Interviewer: The target is a Nudix hydrolase domain-containing protein from Microscillaceae: MPPNFRLKAFCLLLRDNQMLLSKHFDKNRNDYFVRPLGGTVEFQERSEDTLRREINEEIGAEIIEPQLVTVMEDIFDYRGEPYHDVVFLYHAKFADASWYQKDDIVCTEMDGAVFPTYWLSLEEIKENGYRLVPDGLEAVLKNTLLS

The starting design is a 68-residue minibinder: NKYEEAEPEYYDLAYIIREALERGDVKEAEEAAKLLRKVKNDLPKLFRKAAERTLKFAERALEELRKQ

Backbone model:
Amino acid sequence: MPPNFRLKAFCLLLRDNQMLLSKHFDKNRNDYFVRPLGGTVEFQERSEDTLRREINEEIGAEIIEPQLVTVMEDIFDYRGEPYHDVVFLYHAKFADASWYQKDDIVCTEMDGAVFPTYWLSLEEIKENGYRLVPDGLEAVLKNTLLS
Amino acid sequence: NKYEEAEPEYYDLAYIIREALERGDVKEAEEAAKLLRKVKNDLPKLFRKAAERTLKFAERALEELRKQ
């Protein structure tokens, strides 16, 4: 597949009405966006195993009870490049419940990219003017997990 | 609010560092890392933690590049 045509696995980690989201800045749009933790599905890797691997790599946590919520498409431009993502969206839990009390989590990706993370509700996302990605995630959450 | 000005610059500098390291451009990566060290003092706690990790990654990668 071309490098900008990707399979992604994203993990909804929920604390009451909040989600654990990494915060990013889009220079071309001049806005912040937030997204669930996760990453690219590797060749011959199952998306559930991607989820476990990425969460461990990014924040050092173990997840349990992954459940596929839905599959989404996200077609966008970022930093002048076009992307076509197919996203396996999972809900999961931390194996170690102490993670739910942490407000100092920083996400480190394999390429060395480092992003702050926050526990955010849909209301807090709107109040801060953040863009929630992938597109359509808010509707999925209202119809399945936060309703 | 000085934090509002510094947060976007964190992302710019972090991006420049990673791109320069990918190209093997030691001079550009070092210059961007120097600027990030200055900027991090103006960042909120969680961004400063992210900046410190970015700089640690950059230092390790620069050590490897300098061996070549």
């Amino acid at each position: 597949m071309p490098p900008n045509f990707r399979l992604k696995a994203f993990c909804l980690l929920l604390r009451d009405n909040q989600m654990l989201l990494s915060k990013h800045f889009d220079k071309n749009r001049n806005d912040y966006f937030v997204r669930p933790l996760g990453g690219t599905v590797e060749f011959q890797e199952r998306s559930e195993d991607t989820l476990r691997r990425e969460i461990n790599e990014e924040i050092g946590a173990e997840i349990i009870e992954p459940q596929l919520v839905t599959v989404m498409e996200d077609i966008f431009d970022y930093r002048g490049e076009p992307y076509h993502d197919v996203v396996f969206l999972y809900h999961a839990k931390f194996a170690d419940a102490s993670w739910y009390q942490k407000d100092d989590i920083v996400c480190t990706e394999m390429d060395g990219a480092v992003f702050p993370t926050y526990w955010l509700s849909l209301e807090e996302i709107k109040e801060n003017g953040y863009r929630l990605v992938p597109d359509g995630l808010e509707a999925v959450l209202k119809n399945t997990l936060l309703s | 609010n000085k934090y509002e000005e510094a947060e976007p610059e964190y992302y710019d500098l972090a991006y420049i560092i990673r791109e320069a390291l990918e190209r093997g451009d030691v001079k550009e990566a070092e210059e961007a890392a120097k600027l990030l060290r200055k900027v991090k003092n103006d960042l909120p706690k969680l961004f400063r933690k992210a900046a410190e990790r970015t700089l640690k990654f950059a230092e390790r990668a620069l050590e490897e590049l300098r061996k070549q």

Where do they meet?

Designer: Binder helix 1 lies against target Lys23 to Phe25, Lys27, Tyr32 and Arg79, and reaches Asp111 to Phe115. Helix 3 covers target Asp104, Val106 and the strand from Gly112 to Tyr118. All the structures and binding effects here come from computation, not measurement.

Interviewer: The first variant changes binder glutamate 7 to lysine and arginine 53 to lysine. Glu7 has a salt bridge to target Lys23 and a hydrogen bond to Tyr32; Arg53 rests on target Val106 and Val114 and bonds to the Val106 backbone. Is this a gain-of-binding variant?

Designer: No, predicted binding falls sharply, and the binder cannot be placed reliably. Lys7 might repel target Lys23, but the two replacements cannot be judged separately.

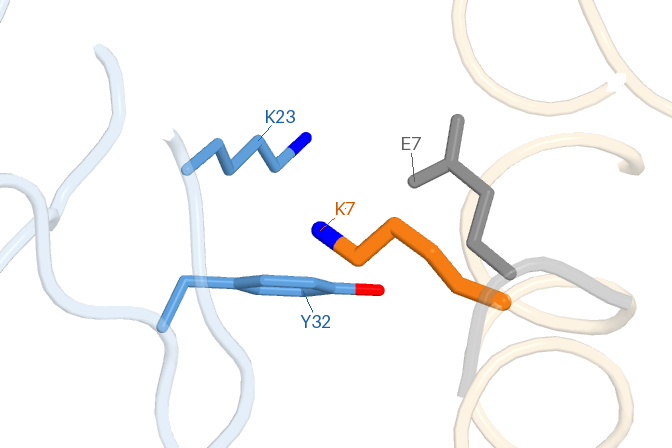
Glutamate 7 to lysine, overlaid on the earlier pose, with the old side chain gray, the new one orange, and target Lys23 and Tyr32 blue. Here and below, any dashes link polar atoms that lie close in one sampled model; only those that persist from model to model count as bonds in the text.

Interviewer: Binder Phe57, in helix 3, lies on target Gly112. Tell me plainly whether phenylalanine 57 to tryptophan helps or harms.

Designer: It harms predicted binding badly. No dependable bound structure emerges, so there are no contacts to explain why.

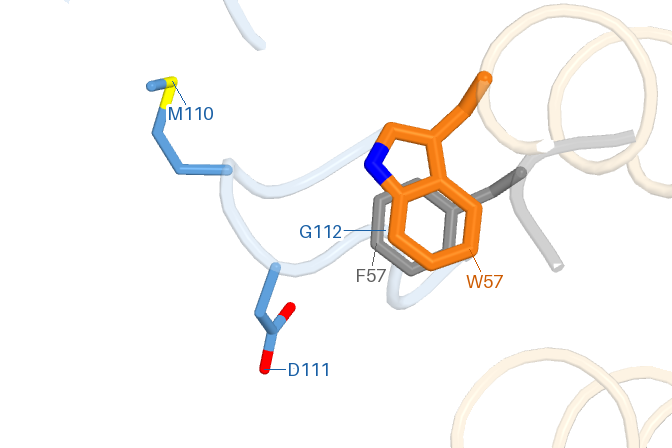
Phenylalanine 57 to tryptophan, with target Met110, Asp111 and Gly112.

Interviewer: Binder Lys34, in helix 2, has no lasting target contact. Should I expect lysine 34 to alanine to leave binding intact, or change it?

Designer: Expect a change for the worse. Ala34 makes no steady contact either, yet binder Glu7, Pro8 and Tyr11 lose their respective contacts with target Tyr32, Phe25 and Phe115. The effect may be indirect, through the seating of helix 1.

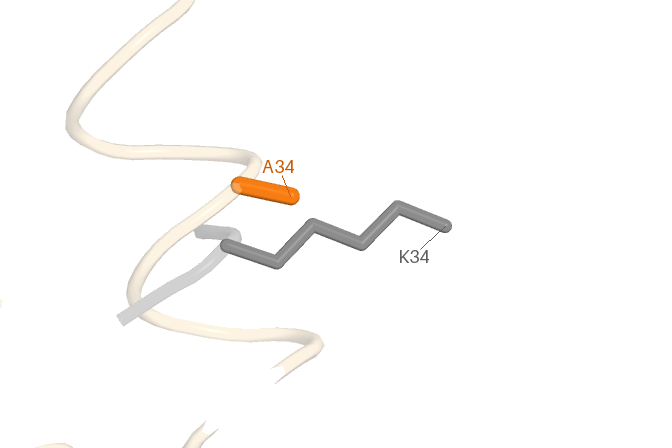
Lysine 34 to alanine, with no target residue near enough to draw.

Interviewer: Does binder glutamate 7 to aspartate, at the contact with target Lys23 and Tyr32, reduce affinity?

Designer: Yes, predicted affinity drops greatly, and the binder's placement becomes uncertain. Aspartate keeps the charge but is one carbon shorter, which suggests that reach matters here.

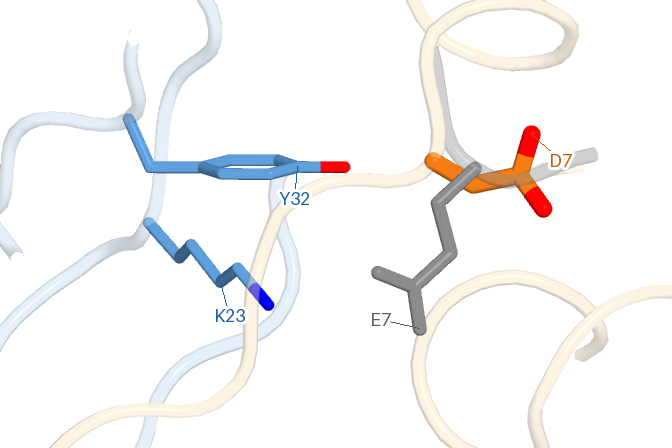
Glutamate 7 to aspartate, overlaid on the earlier pose beside target Lys23 and Tyr32.

Interviewer: The baseline is still the starting design, whose Glu59, in helix 3, makes no steady target contact. Does glutamate 59 to lysine leave binding intact?

Designer: Yes, and predicted binding improves, so this becomes the baseline. Lys59 has no stable partner on the target either, and the contacts don't explain the gain.

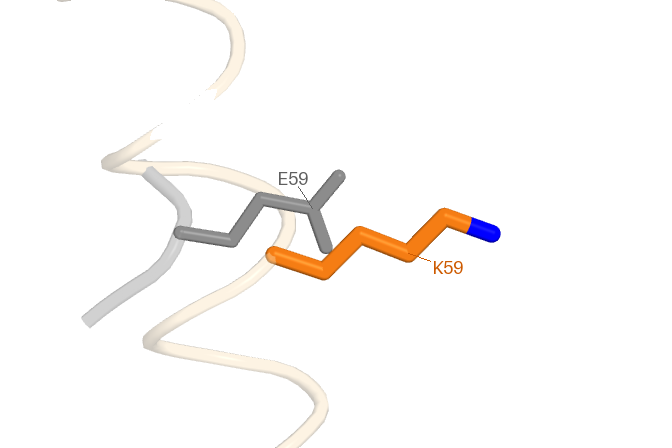
Glutamate 59 to lysine, with no target residue close enough to show.

Interviewer: Binder Ala50, in helix 3, touches target Val114. Should alanine 50 to valine count as a gain of binding?

Designer: Yes, it gains in the prediction, and Val50 joins Lys59 in the baseline. Valine reaches target Val106, Val114, Phe115 and Pro116, probably filling a hydrophobic hollow that alanine leaves partly empty. Nearby, binder Arg53 picks up target Thr108, while binder Leu46 and Phe47 give up target Val106 and Lys23, respectively.

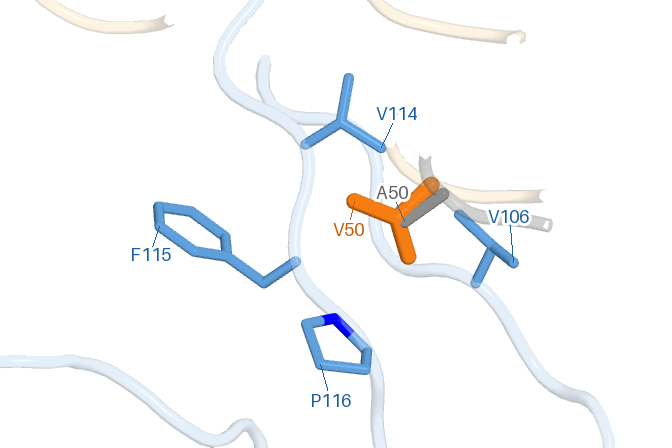
Alanine 50 to valine, among target Val106, Val114, Phe115 and Pro116.

Interviewer: Binder Val50 sits in that hollow, and Phe47 leans on target Pro116. Does phenylalanine 47 to valine, together with valine 50 to isoleucine, help or harm?

Designer: It harms modelled binding severely, leaving no trustworthy arrangement of the complex. Losing the ring may remove support, or isoleucine may crowd the hollow; this pair cannot tell us which.

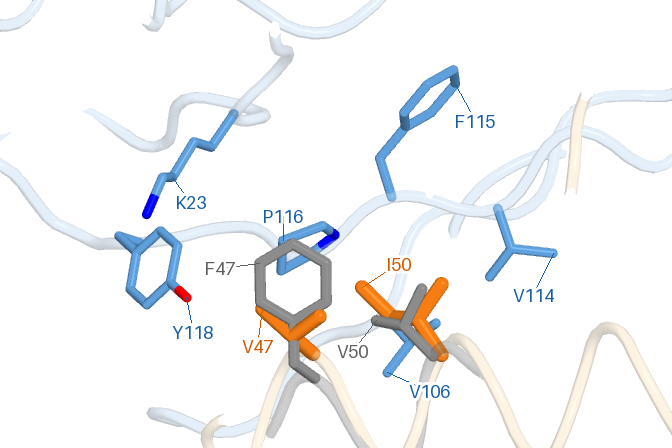
Phenylalanine 47 to valine and valine 50 to isoleucine, overlaid on the earlier pose near target Lys23, Val106, Val114 and Pro116.

Interviewer: Binder Asp12, in helix 1, lies against target Lys27 in a salt bridge. Would aspartate 12 to lysine preserve binding or change it?

Designer: It changes predicted binding much for the worse. Lys12 holds no steady contact, and binder Glu7 and Pro8 lose their hold on target Tyr32 and Phe25. Like charges also approach: binder Arg18 nears target Arg79, and binder Glu22 nears target Asp111. A positive side chain beside target Lys27 and Arg79 probably unsettles the whole helix.

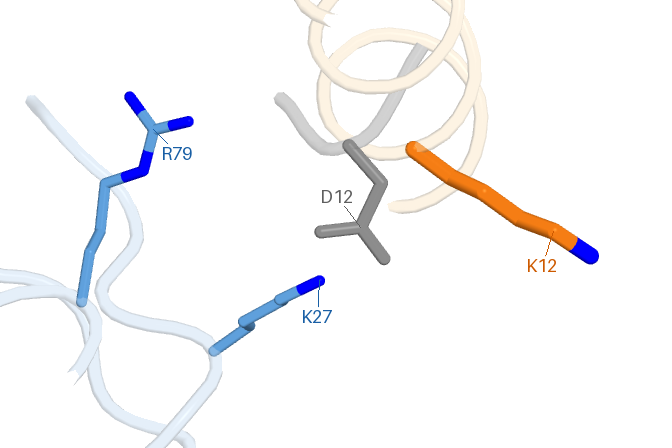
Aspartate 12 to lysine, with target Lys27 and Arg79.

Interviewer: Back at the link to target Lys23 and Tyr32, does binder glutamate 7 to valine lower affinity?

Designer: Yes, computed affinity is far lower. Val7 only grazes Tyr32, and the salt bridge is gone. Binder Asp12 also stops resting against target Lys27. New contacts, from binder Tyr3 to target Tyr118 and Leu120 and from binder Tyr11 to target Tyr32, do not compensate. Taken with aspartate, this suggests position 7 needs both charge and length.

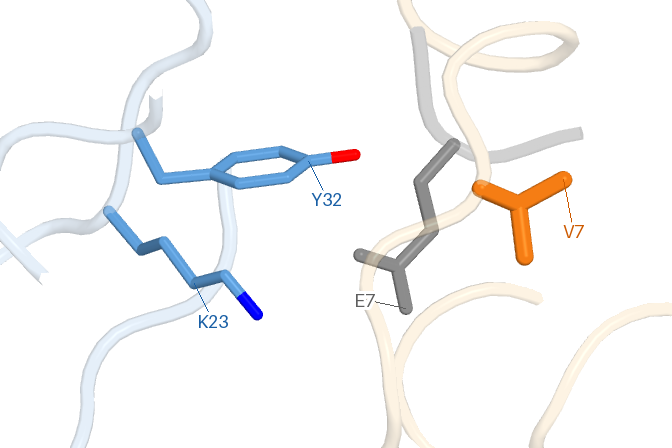
Glutamate 7 to valine, with target Lys23 and Tyr32.

Interviewer: Binder Val50 contacts target Val106 and Val114 to Pro116. Does valine 50 to glutamine leave binding intact?

Designer: No, it greatly impairs predicted binding, and no convincing complex forms in the model. A longer, polar side chain probably fits poorly here, where its amide would shed water and find few hydrogen-bond partners.

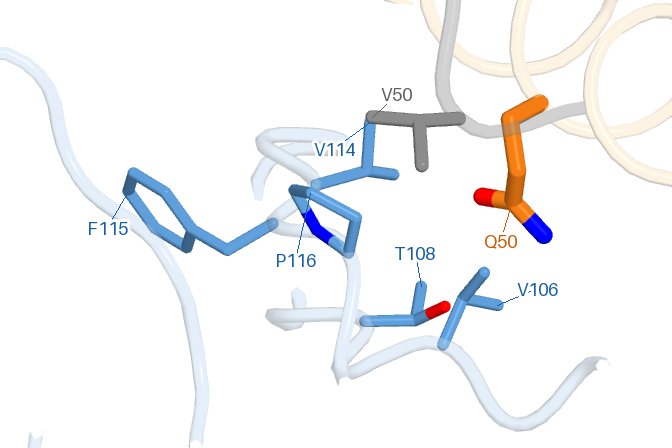
Valine 50 to glutamine, with target Val106, Thr108 and Val114 to Pro116.

Interviewer: In helix 1, binder Pro8 touches target Phe25, and Asp12 pairs with target Lys27. Is proline 8 to valine plus aspartate 12 to glutamate a gain-of-binding variant?

Designer: Yes, it gains predicted binding, and both replacements enter the baseline. Val8 stays on Phe25, Glu12 bridges to target Arg79 as well as Lys27, and binder Tyr11 adds target Tyr32. Glutamate's extra reach may help, and removing proline may steady the helix, but neither can be credited alone.

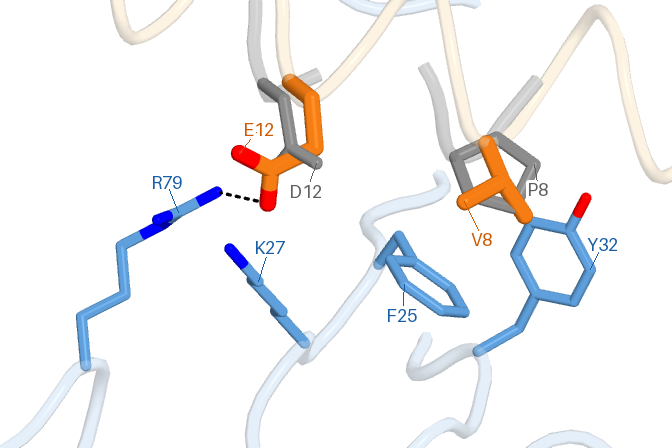
Proline 8 to valine and aspartate 12 to glutamate, with target Phe25, Lys27, Tyr32 and Arg79.

Interviewer: Binder Phe57 now covers target Asp111 and Gly112. On this baseline, does phenylalanine 57 to tryptophan help or harm?

Designer: Neither, really: predicted binding is about the same, and Phe57 stays. Tryptophan touches the same residues, so its larger ring seems to add nothing. The same replacement is very costly in the starting design, so its effect appears to depend on the surrounding sequence.

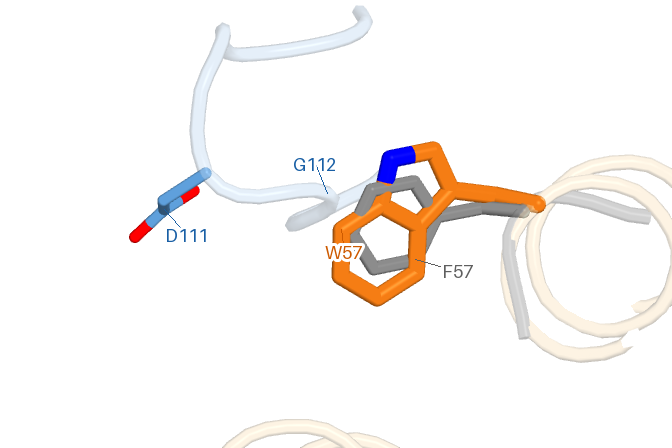
Phenylalanine 57 to tryptophan, with target Asp111 and Gly112.

Interviewer: Binder Leu46, in helix 3, nestles against target Asp104, Pro116 and Tyr118. Should I expect leucine 46 to phenylalanine, combined with phenylalanine 57 to tryptophan, to change binding?

Designer: Yes, expect it to weaken. Phe46 keeps those neighbours and adds target Ile105 and Val106, while Trp57 remains on Asp111 and Gly112. Since tryptophan alone is neutral here, suspicion falls on Phe46 or the combination. The ring may touch more yet fit less comfortably.

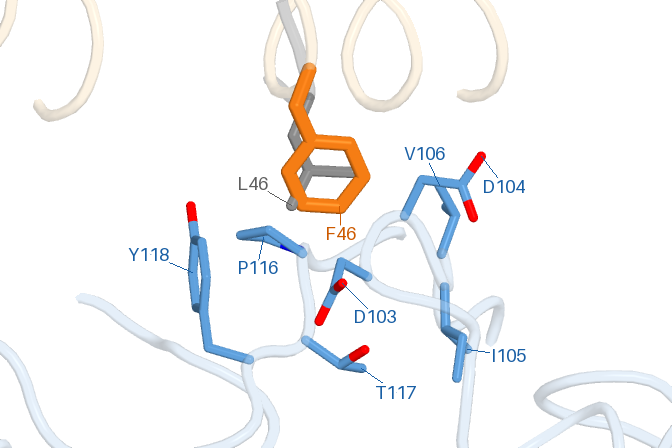
Leucine 46 to phenylalanine, with target Asp103 to Val106 and Pro116 to Tyr118.

Interviewer: At that same spot, does binder leucine 46 to valine reduce affinity?

Designer: Yes, it reduces predicted affinity. Val46 keeps target Asp104 and Pro116 but falls short of Tyr118. With both larger and smaller side chains faring worse, leucine seems well sized for this space.

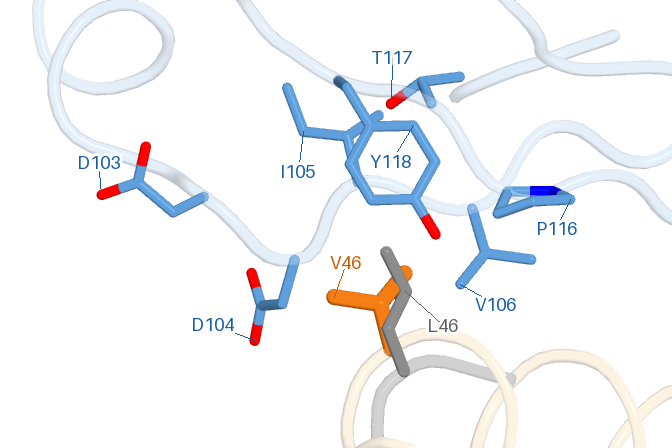
Leucine 46 to valine, with target Asp103 to Val106 and Pro116 to Tyr118.

Interviewer: Binder Lys49, in helix 3, forms a salt bridge with target Asp104, bonds to its backbone and leans on Val106. Does lysine 49 to leucine leave binding intact?

Designer: Yes, computed binding is essentially untouched, and the baseline keeps lysine. Leu49 merely brushes Asp104 and Val106. Perhaps the lost polar contacts bring little net benefit because water competes for them.

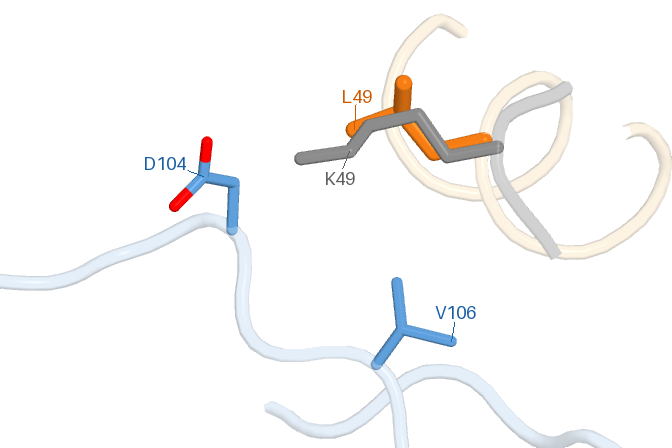
Lysine 49 to leucine, with target Asp104 and Val106.

Interviewer: Binder Val8 rests on target Phe25. Should valine 8 to methionine be considered a gain?

Designer: No, it is predicted to be neutral, so valine stays. Met8 still meets Phe25, though binder Glu7 loses its hydrogen bond to target Tyr32. The Phe25 ring apparently accepts differently shaped nonpolar partners.

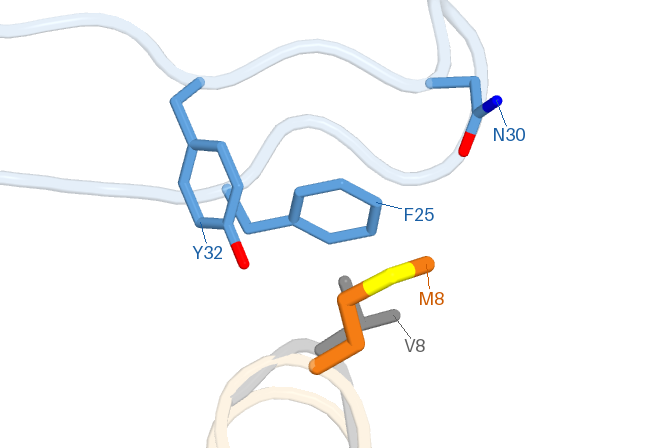
Valine 8 to methionine, with target Phe25, Asn30 and Tyr32.

Interviewer: Which design comes out best overall?

Designer: The one carrying proline 8 to valine, aspartate 12 to glutamate, alanine 50 to valine and glutamate 59 to lysine. It is predicted to bind far better than the start, with a confidently modelled interface. Its sequence is: NKYEEAEVEYYELAYIIREALERGDVKEAEEAAKLLRKVKNDLPKLFRKVAERTLKFAKRALEELRKQ

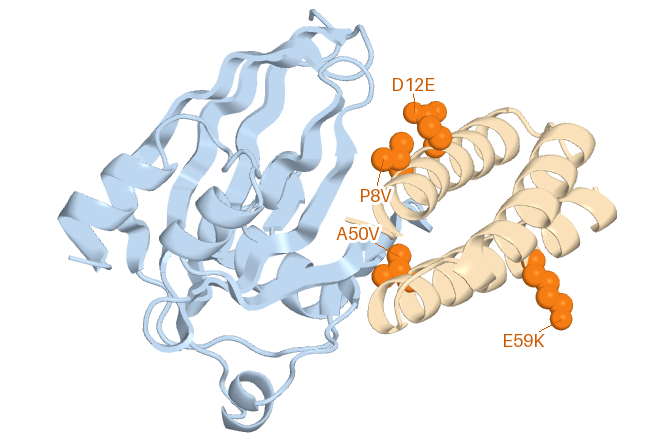
The final complex, with the target pale blue, the binder pale orange and the side chains that differ from the start as orange spheres.

Interviewer: So what does this target want from a binder?

Designer: On helix 1, the predictions favor long acidic side chains: Glu7 for target Lys23 and Tyr32, and Glu12 for target Lys27 and Arg79, alongside valine or methionine at position 8. On helix 3, they favor closely fitted hydrophobic ones: Val50 between target Val106 and Val114 to Pro116, and Leu46 reaching target Tyr118. They also prefer Lys59, outside the interface.

Binder Tyr10, Tyr11, Tyr15, Arg18, Phe47 and Arg53 supply further contacts, though no variant isolates their worth. Position 49 tolerates leucine, and position 57 tolerates tryptophan in the improved design. The predictions argue against shortening or neutralizing Glu7, placing a positive charge at 12, putting glutamine at 50, resizing Leu46, or pairing Val47 with Ile50. They also favor keeping Lys34, even though it has no steady contact with the target.